An arginine sits in a surface loop of N-(5'-phosphoribosyl)anthranilate isomerase from Clostridia, at a site where basic loops meet helices bearing leucine and methionine. This enzyme was the target for a 68-residue, two-helix minibinder. Every structure and binding effect described here came from computation, and none was measured.

Target sequence: MTKVKICGLRTLADVRLVNQYLPDYVGFVFAKTRRLVADDQALLMRQMLDQRIQAVGVFVNEPIAHVIRLCDMNAIDAVQLHGDEPESYIRQIKDKTGITVIKAVRVQCSDQVVEDMSENADFMLFDTYKKGIPGGTGERFPMEVLQESFTKLRERNQIIKPYFLAGGLDCDSVAQVICRTNCYAVDVSTGVETDGIKNGEKIKNFLNIVRQL

Starting binder: SEAAVDRALERAEARVVTFHKHQVARYREVFGDDEELPELLADPQADHETNLAFVRQMAEEAKERLRQ

The predicted pose of the binder on its target:
């Protein structure tokens, strides 16, 4: 049963929408993007989330002390590392907090994906989005890279950790991606928005498509 | 306890009142004072009443669970 993550919540209105439709995960972004949230606003949003929903903090090369502080505040239930954080950074997070860690890899080529696999993370996330080009999950190139990567990992007898698939997913693409992979979860952001605002009908439809498979 | 829920509600209400101001402040800290605010941050009063109703509803639901 594939899980669903809805990323980029910024407001209590977004929280009300996800409480209605109950995705498995939501994302709060603490990196330098237009989706940036303040620490105390993330705490309020987390407190107002339905208890069945896990809040994932999304970071890009953030000082480790800030990440640990957010964990200690109970503003987030999991950490997604979307930058160049080394394995030692992941180990320190795990050692100090015990929190769930998701290591994101920006998919470029199969050798890079193999090299970036993490021993200490609980999950991987494979991000197929490329800057300046609309998201391409379900496109042959990103799926071919991931398939090649997984073949190389199997040939080395390396375990493929449970993983999230991200990057340009929407209601039109998600079923094909799920059917062609063994992903643990799918991660969507703009694909359930209209004019940059989370859209309840798109969220409902996205969840229905995933949960009917 | 219900008293603990009421204290949490007071804190949540205070955060609702300052939510927009704190988001704008964080955005400006990261992007600088000259960056144009996203549309969602432009109207400080857009959601106050709705957000207060939301936090109050969640507190009442929490109290109801305690009474069960």
């Amino acid at each position: 049963m594939t899980k669903v993550k809805i990323c980029g919540l910024r407001t209590l209105a977004d929280v009300r929408l996800v409480n209605q439709y109950l995705p498995d995960y939501v994302g709060f972004v603490f990196a330098k993007t237009r989706r940036l949230v303040a620490d105390d606003q993330a705490l309020l949003m987390r407190q107002m989330l339905d208890q069945r929903i896990q809040a994932v903090g999304v970071f890009v090369n953030e000082p480790i002390a800030h990440v640990i502080r957010l964990c200690d505040m109970n503003a987030i239930d999991a950490v997604q590392l979307h930058g160049d954080e080394p394995e030692s950074y992941i180990r320190q997070i795990k050692d100090k907090t015990g929190i769930t860690v998701i290591k994101a890899v920006r998919v470029q080529c199969s050798d890079q994906v193999v090299e970036d696999m993490s021993e200490n993370a609980d999950f991987m996330l494979f991000d197929t989005y490329k800057k300046g080009i609309p998201g391409g999950t379900g496109e042959r190139f990103p799926m071919e890279v991931l398939q090649e990567s997984f073949t190389k990992l199997r040939e080395r007898n390396q375990i493929i950790k449970p993983y999230f698939l991200a990057g340009g997913l929407d209601c039109d693409s998600v079923a094909q991606v799920i059917c062609r992979t063994n992903c643990y979860a799918v991660d969507v952001s703009t694909g359930v928005e209209t004019d940059g605002i989370k859209n309840g009908e798109k969220i409902k439809n996205f969840l229905n498509i995933v949960r009917q498979l | 306890s219900e008293a603990a829920v009421d204290r949490a509600l007071e804190r949540a209400e205070a955060r609702v009142v300052t939510f927009h101001k704190h988001q704008v402040a964080r955005y400006r800290e990261v992007f600088g004072d000259d960056e144009e605010l996203p549309e969602l941050l432009a109207d400080p009063q857009a959601d106050h009443e709705t957000n207060l109703a939301f936090v109050r509803q969640m507190a009442e639901e929490a109290k109801e669970r305690l009474r069960q």

Each design was made from the best one so far, the incumbent, and ranked against it.

The first design was A12M+V55M. On binder helix 1, A12 had only grazed target L44, while V55 on helix 2 had rested against target M48. Following these mutations, the binder was predicted to bind far less tightly. It could not be placed reliably on the target. The longer side chains may have crowded the interface, but neither was tested alone.

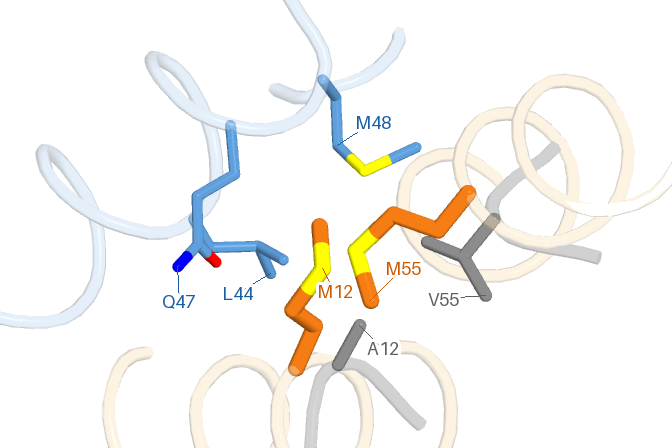
V55M and A12M laid onto the earlier pose near target L44, Q47 and M48, with old side chains gray, new ones orange and target residues blue. These views use one predicted model apiece and draw its polar contacts as dashes; the text follows the consensus of the predictions, so the two can differ.

Q23M replaced a helix 1 glutamine that had hydrogen-bonded to the backbone of target R10 and A38 and touched target Q41. The computed verdict was a severely impaired binder, with no dependable pose. Methionine is about as long as glutamine but lacks its amide, so the likely cost was leaving target backbone groups without a polar partner.

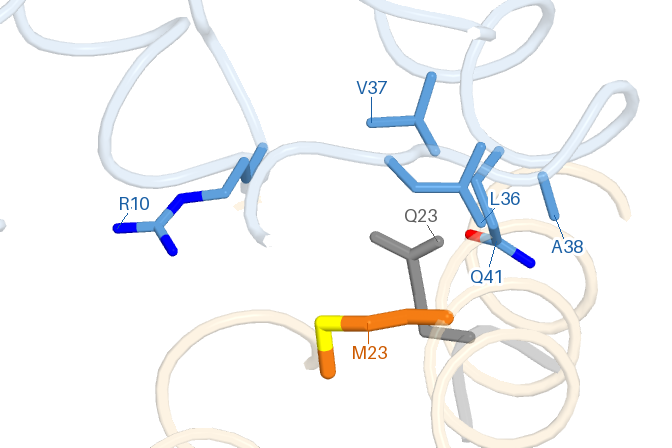
Q23M laid onto the earlier pose, with target R10, L36, V37, A38 and Q41.

Q23A+E35K shortened the same glutamine and reversed the charge of a binder loop residue that had no lasting target contact. The call was that predicted binding went sharply down. Again the model found no convincing pose. E35K could have contributed, but the result agreed with a need for the amide of binder Q23.

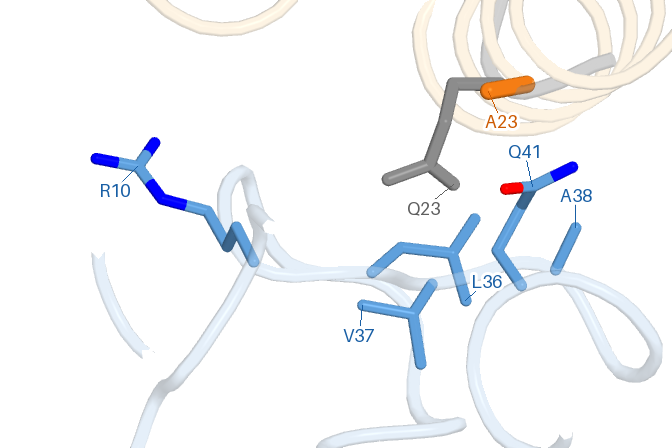
Q23A laid onto the earlier pose, with target R10, L36, V37, A38 and Q41.

Next to be considered was Y27W+L37Q. Binder Y27 on helix 1 had brushed target R34 and L36, and binder L37 on helix 2 had brushed that same arginine. The pair left predicted binding about where it was. In a shifted pose, W27 lay more fully against both target residues, while Q37 made no steady contact. Binder D47 gained a salt bridge to target R10, but binder R15 left target L44, among other changes. Gains and losses may have cancelled, and the starting binder remained the incumbent.

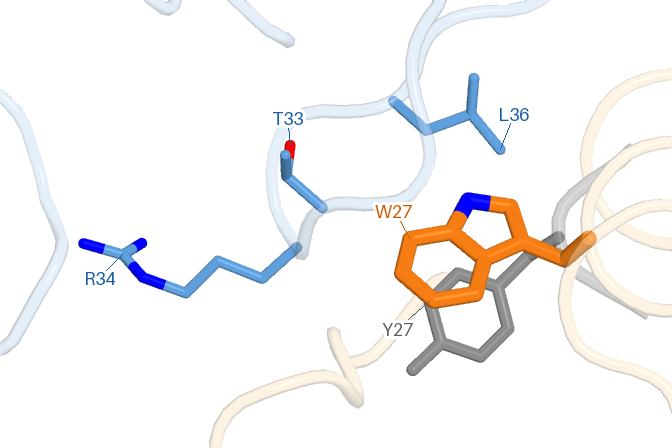
Y27W beside target T33, R34 and L36.

F54V reduced a helix 2 side chain that had contacted target L12, V15, R16 and M48. Following F54V, the binder was expected to bind far more tightly, and it became the incumbent. The valine sat against target L12, A13 and R16, and the pose shifted. Binder R15 gained a hydrogen bond to target Q47, and binder F19 and H22 settled onto target D40, although some other helix 1 contacts lapsed. The rigid ring had perhaps kept the whole binder from seating well.

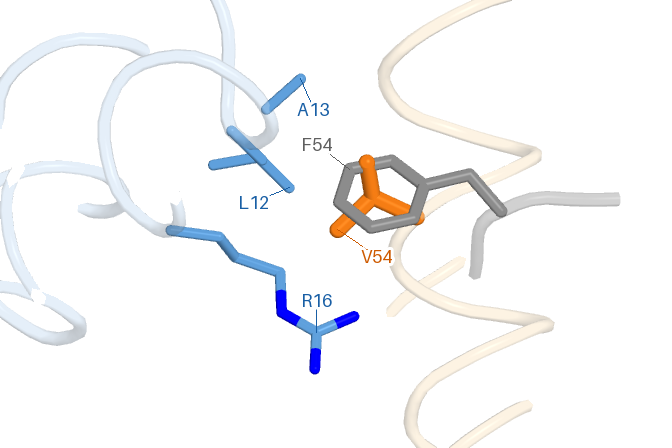
F54V with target L12, A13 and R16, the old binder laid onto the new pose.

Y27H altered a tyrosine that, in this new pose, had hydrogen-bonded to the backbone of target R34 and leaned on target L36. The predicted verdict was an impaired binder, and the incumbent stayed. Histidine scarcely reached the leucine and lost the hydrogen bond, probably because it is shorter. Target R34 also lost its contact with binder L40 and its salt bridge with binder D43.

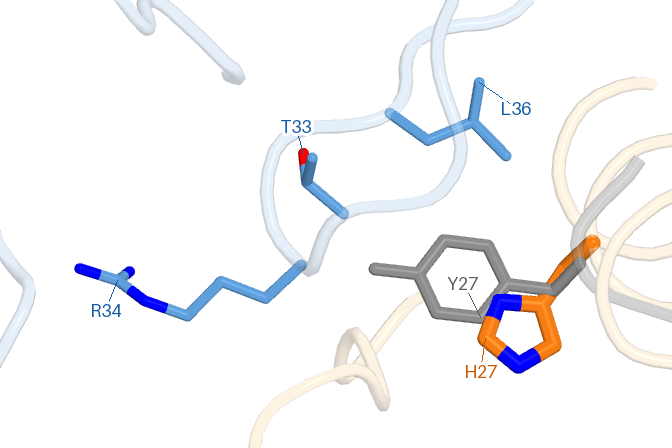
Y27H beside target T33, R34 and L36.

F19I+Y27H combined that mutation with a change at helix 1 residue F19, which had lain across target D40, Q41 and L44. Here the call was that computed binding went up, and both mutations were carried forward. I19 touched the same target residues as the phenylalanine. H27 rested on target L36, still without the hydrogen bond, and target R34 traded binder L40 and D43 for binder A42. Because Y27H alone had been unfavorable, the credit belonged to F19I. A compact, branched side chain presumably fitted this target helix better than a ring, though the contacts alone did not show why.

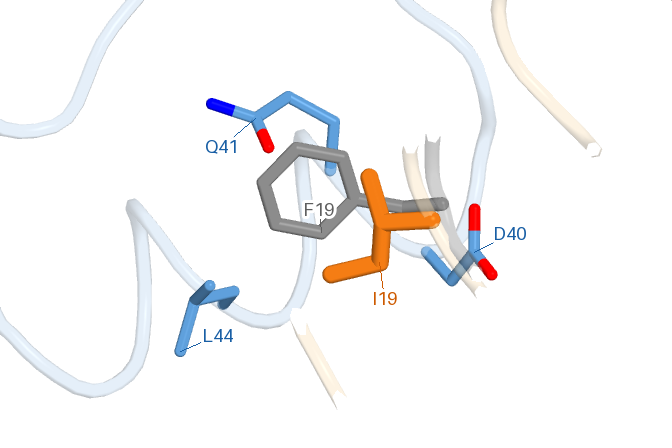
F19I against target D40, Q41 and L44.

L41E+D47T was considered next. On helix 2, L41 had touched target R34, and D47 had contacted target R10 and T11, forming a salt bridge with the former. The mutations left modelled binding essentially alone and were not kept. E41 hardly met target R34 despite its opposite charge, and T47 retained only target T11. The lost salt bridge may have been worth little, as is common where water competes for charged groups, or the two changes may have offset each other.

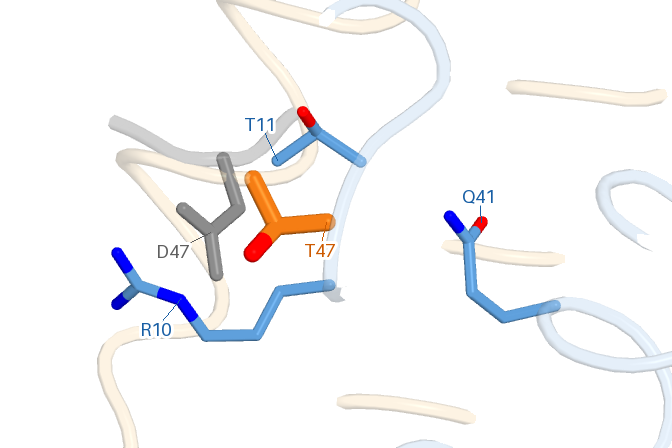
D47T near target R10, T11 and Q41.

I19K+L41Y changed the isoleucine lying on target D40, Q41 and L44 and the leucine beside target R34. Following these mutations, the binder was predicted to hold the target far less tightly. Y41 kept the arginine contact, but K19 touched only target D40, and binder R15 also lost target L44. A nearby opposite charge apparently could not replace nonpolar contact with that leucine, although the lysine was not tested separately.

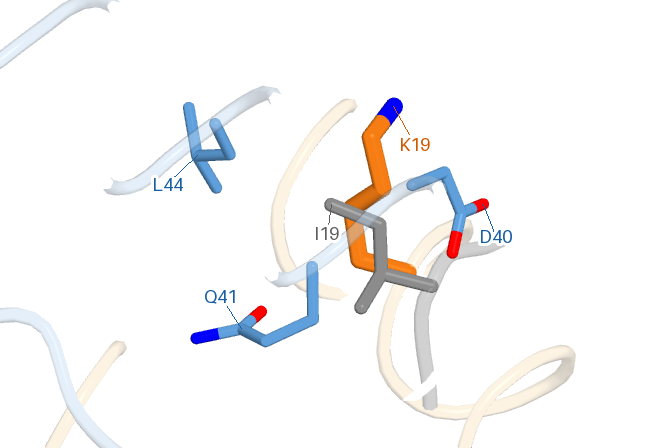
I19K against target D40, Q41 and L44.

I19R+N51S replaced the same isoleucine along with a helix 2 asparagine, which had touched target L12 and hydrogen-bonded to its backbone and to target Q41. The modelled verdict was a greatly impaired binder. No trustworthy pose emerged. Arginine may have suited the leucine surface poorly, and serine may have been too short to make the asparagine's bonds, but the two effects could not be separated.

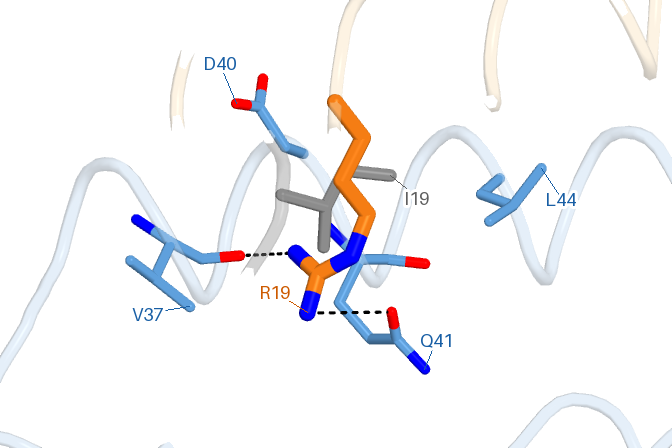
I19R laid onto the earlier pose, with target V37, D40, Q41 and L44.

F31W enlarged a ring at the end of helix 1 that had contacted target K32, T33 and L36. The call for this mutation was that predicted binding rose, and it joined the incumbent. W31 lay against target K32 and T33, while target R34 left binder A42 and regained binder L40 and the salt bridge with binder D43. The broader ring plausibly covered the nonpolar parts of the lysine and threonine better, and the restored arginine contacts may also have helped.

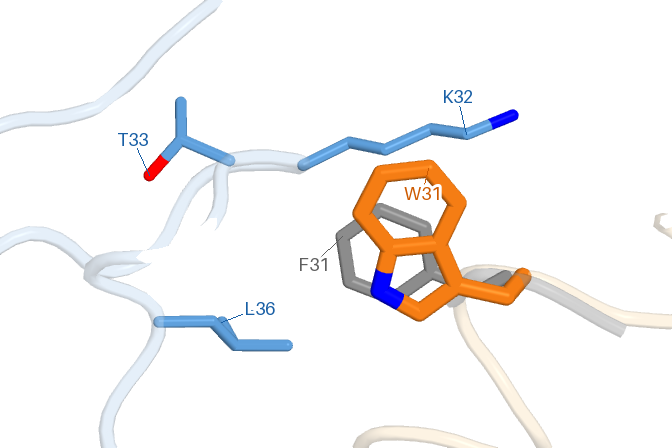
F31W beside target K32, T33 and L36.

Next came I19N, which put a polar side chain of similar size where isoleucine had met target D40, Q41 and L44. It greatly worsened predicted binding. N19 hydrogen-bonded to the backbone of target D40 and to target Q41, but no longer touched target L44, and binder Q23 and H27 lost contact with target V37 and L36, respectively. The new hydrogen bonds, which must displace bonds to water, probably could not repay the lost hydrophobic contact.

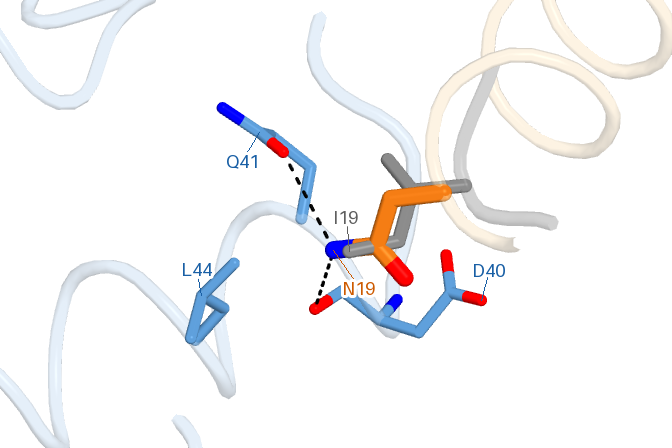
I19N against target D40, Q41 and L44.

H27F+V54M changed the histidine resting on target L36 and the valine facing target L12, A13 and R16. Following this pair, the binder was expected to bind about as tightly as the incumbent, which was retained. Both new residues kept their predecessors' partners. Unless the effects offset each other, position 54 could accept a longer flexible chain, suggesting that the earlier difficulty with phenylalanine there involved shape as well as size.

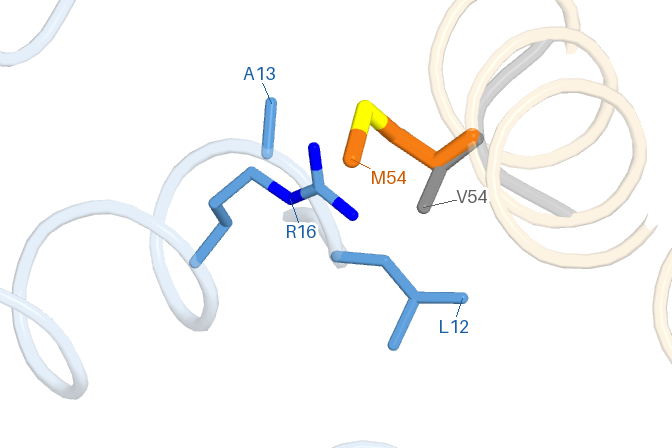
V54M with target L12, A13 and R16.

I19Y put a ring in place of the isoleucine that had spanned target D40, Q41 and L44. The computed verdict was an impaired binder. Y19 kept target D40 and L44 but lost Q41, and binder R15 came away from the leucine. The penalty was smaller than with asparagine, consistent with a position that needed nonpolar contact but accommodated aromatic rings less well than isoleucine.

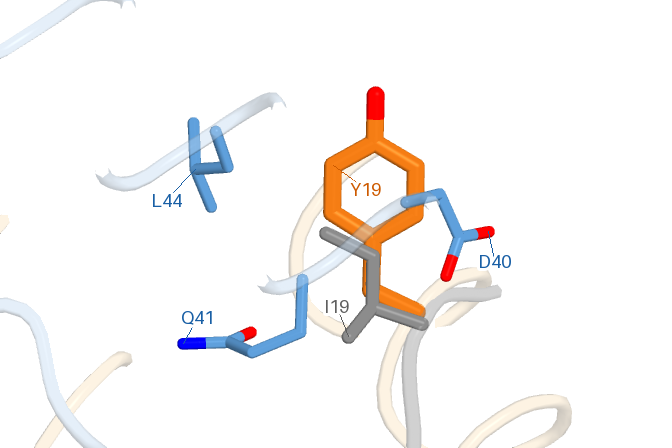
I19Y against target D40, Q41 and L44.

L40F+V54K altered two helix 2 residues, a leucine that had touched target R34 and the valine against target L12, A13 and R16. The call was that modelled binding fell steeply. Both kept those neighbors, but K54 placed a positive charge close to target R16, and binder D43 lost its salt bridge to target R34. Repulsion was a likely cause, though F40 may also have disturbed the loop.

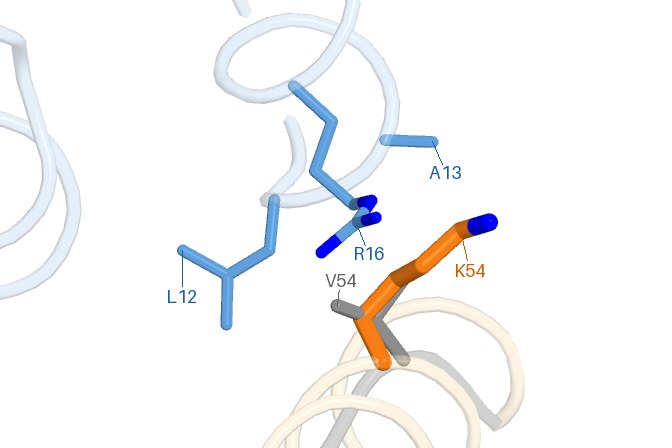
V54K with target L12, A13 and R16.

The best design overall was therefore F19I+Y27H+F31W+F54V, which had a confidently modelled interface and was predicted to bind far better than the start.

Final binder: SEAAVDRALERAEARVVTIHKHQVARHREVWGDDEELPELLADPQADHETNLAVVRQMAEEAKERLRQ

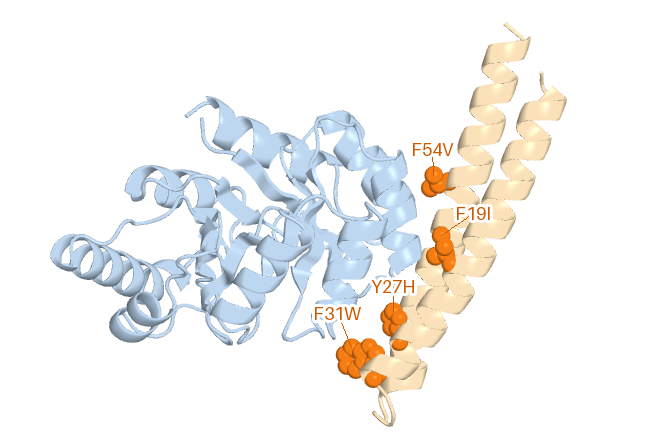
The whole final complex, with the target pale blue, the binder pale orange and the side chains that differ from the start as orange spheres.

On binder helix 1, the predictions favored a branched nonpolar residue at position 19 against target D40, Q41 and L44, glutamine at 23 to bond with the backbone of target A38, and tryptophan at 31 over target K32 and T33. Position 27 accommodated several rings near target L36, although the histidine that was carried along had ranked below tyrosine when tested alone. On helix 2, they favored valine at 54 against target L12, A13 and R16, with methionine apparently tolerated. Polar contacts surrounded these positions, including binder N51 with target L12 and Q41 and binder D43 with target R34, but their separate contributions were not established. The predictions argued against removing the amide at 23, placing asparagine or a ring at 19, and keeping phenylalanine at 54. On the less certain evidence of paired mutations, they also disfavored positive charge at 19 or 54, and methionines at 12 and 55 together.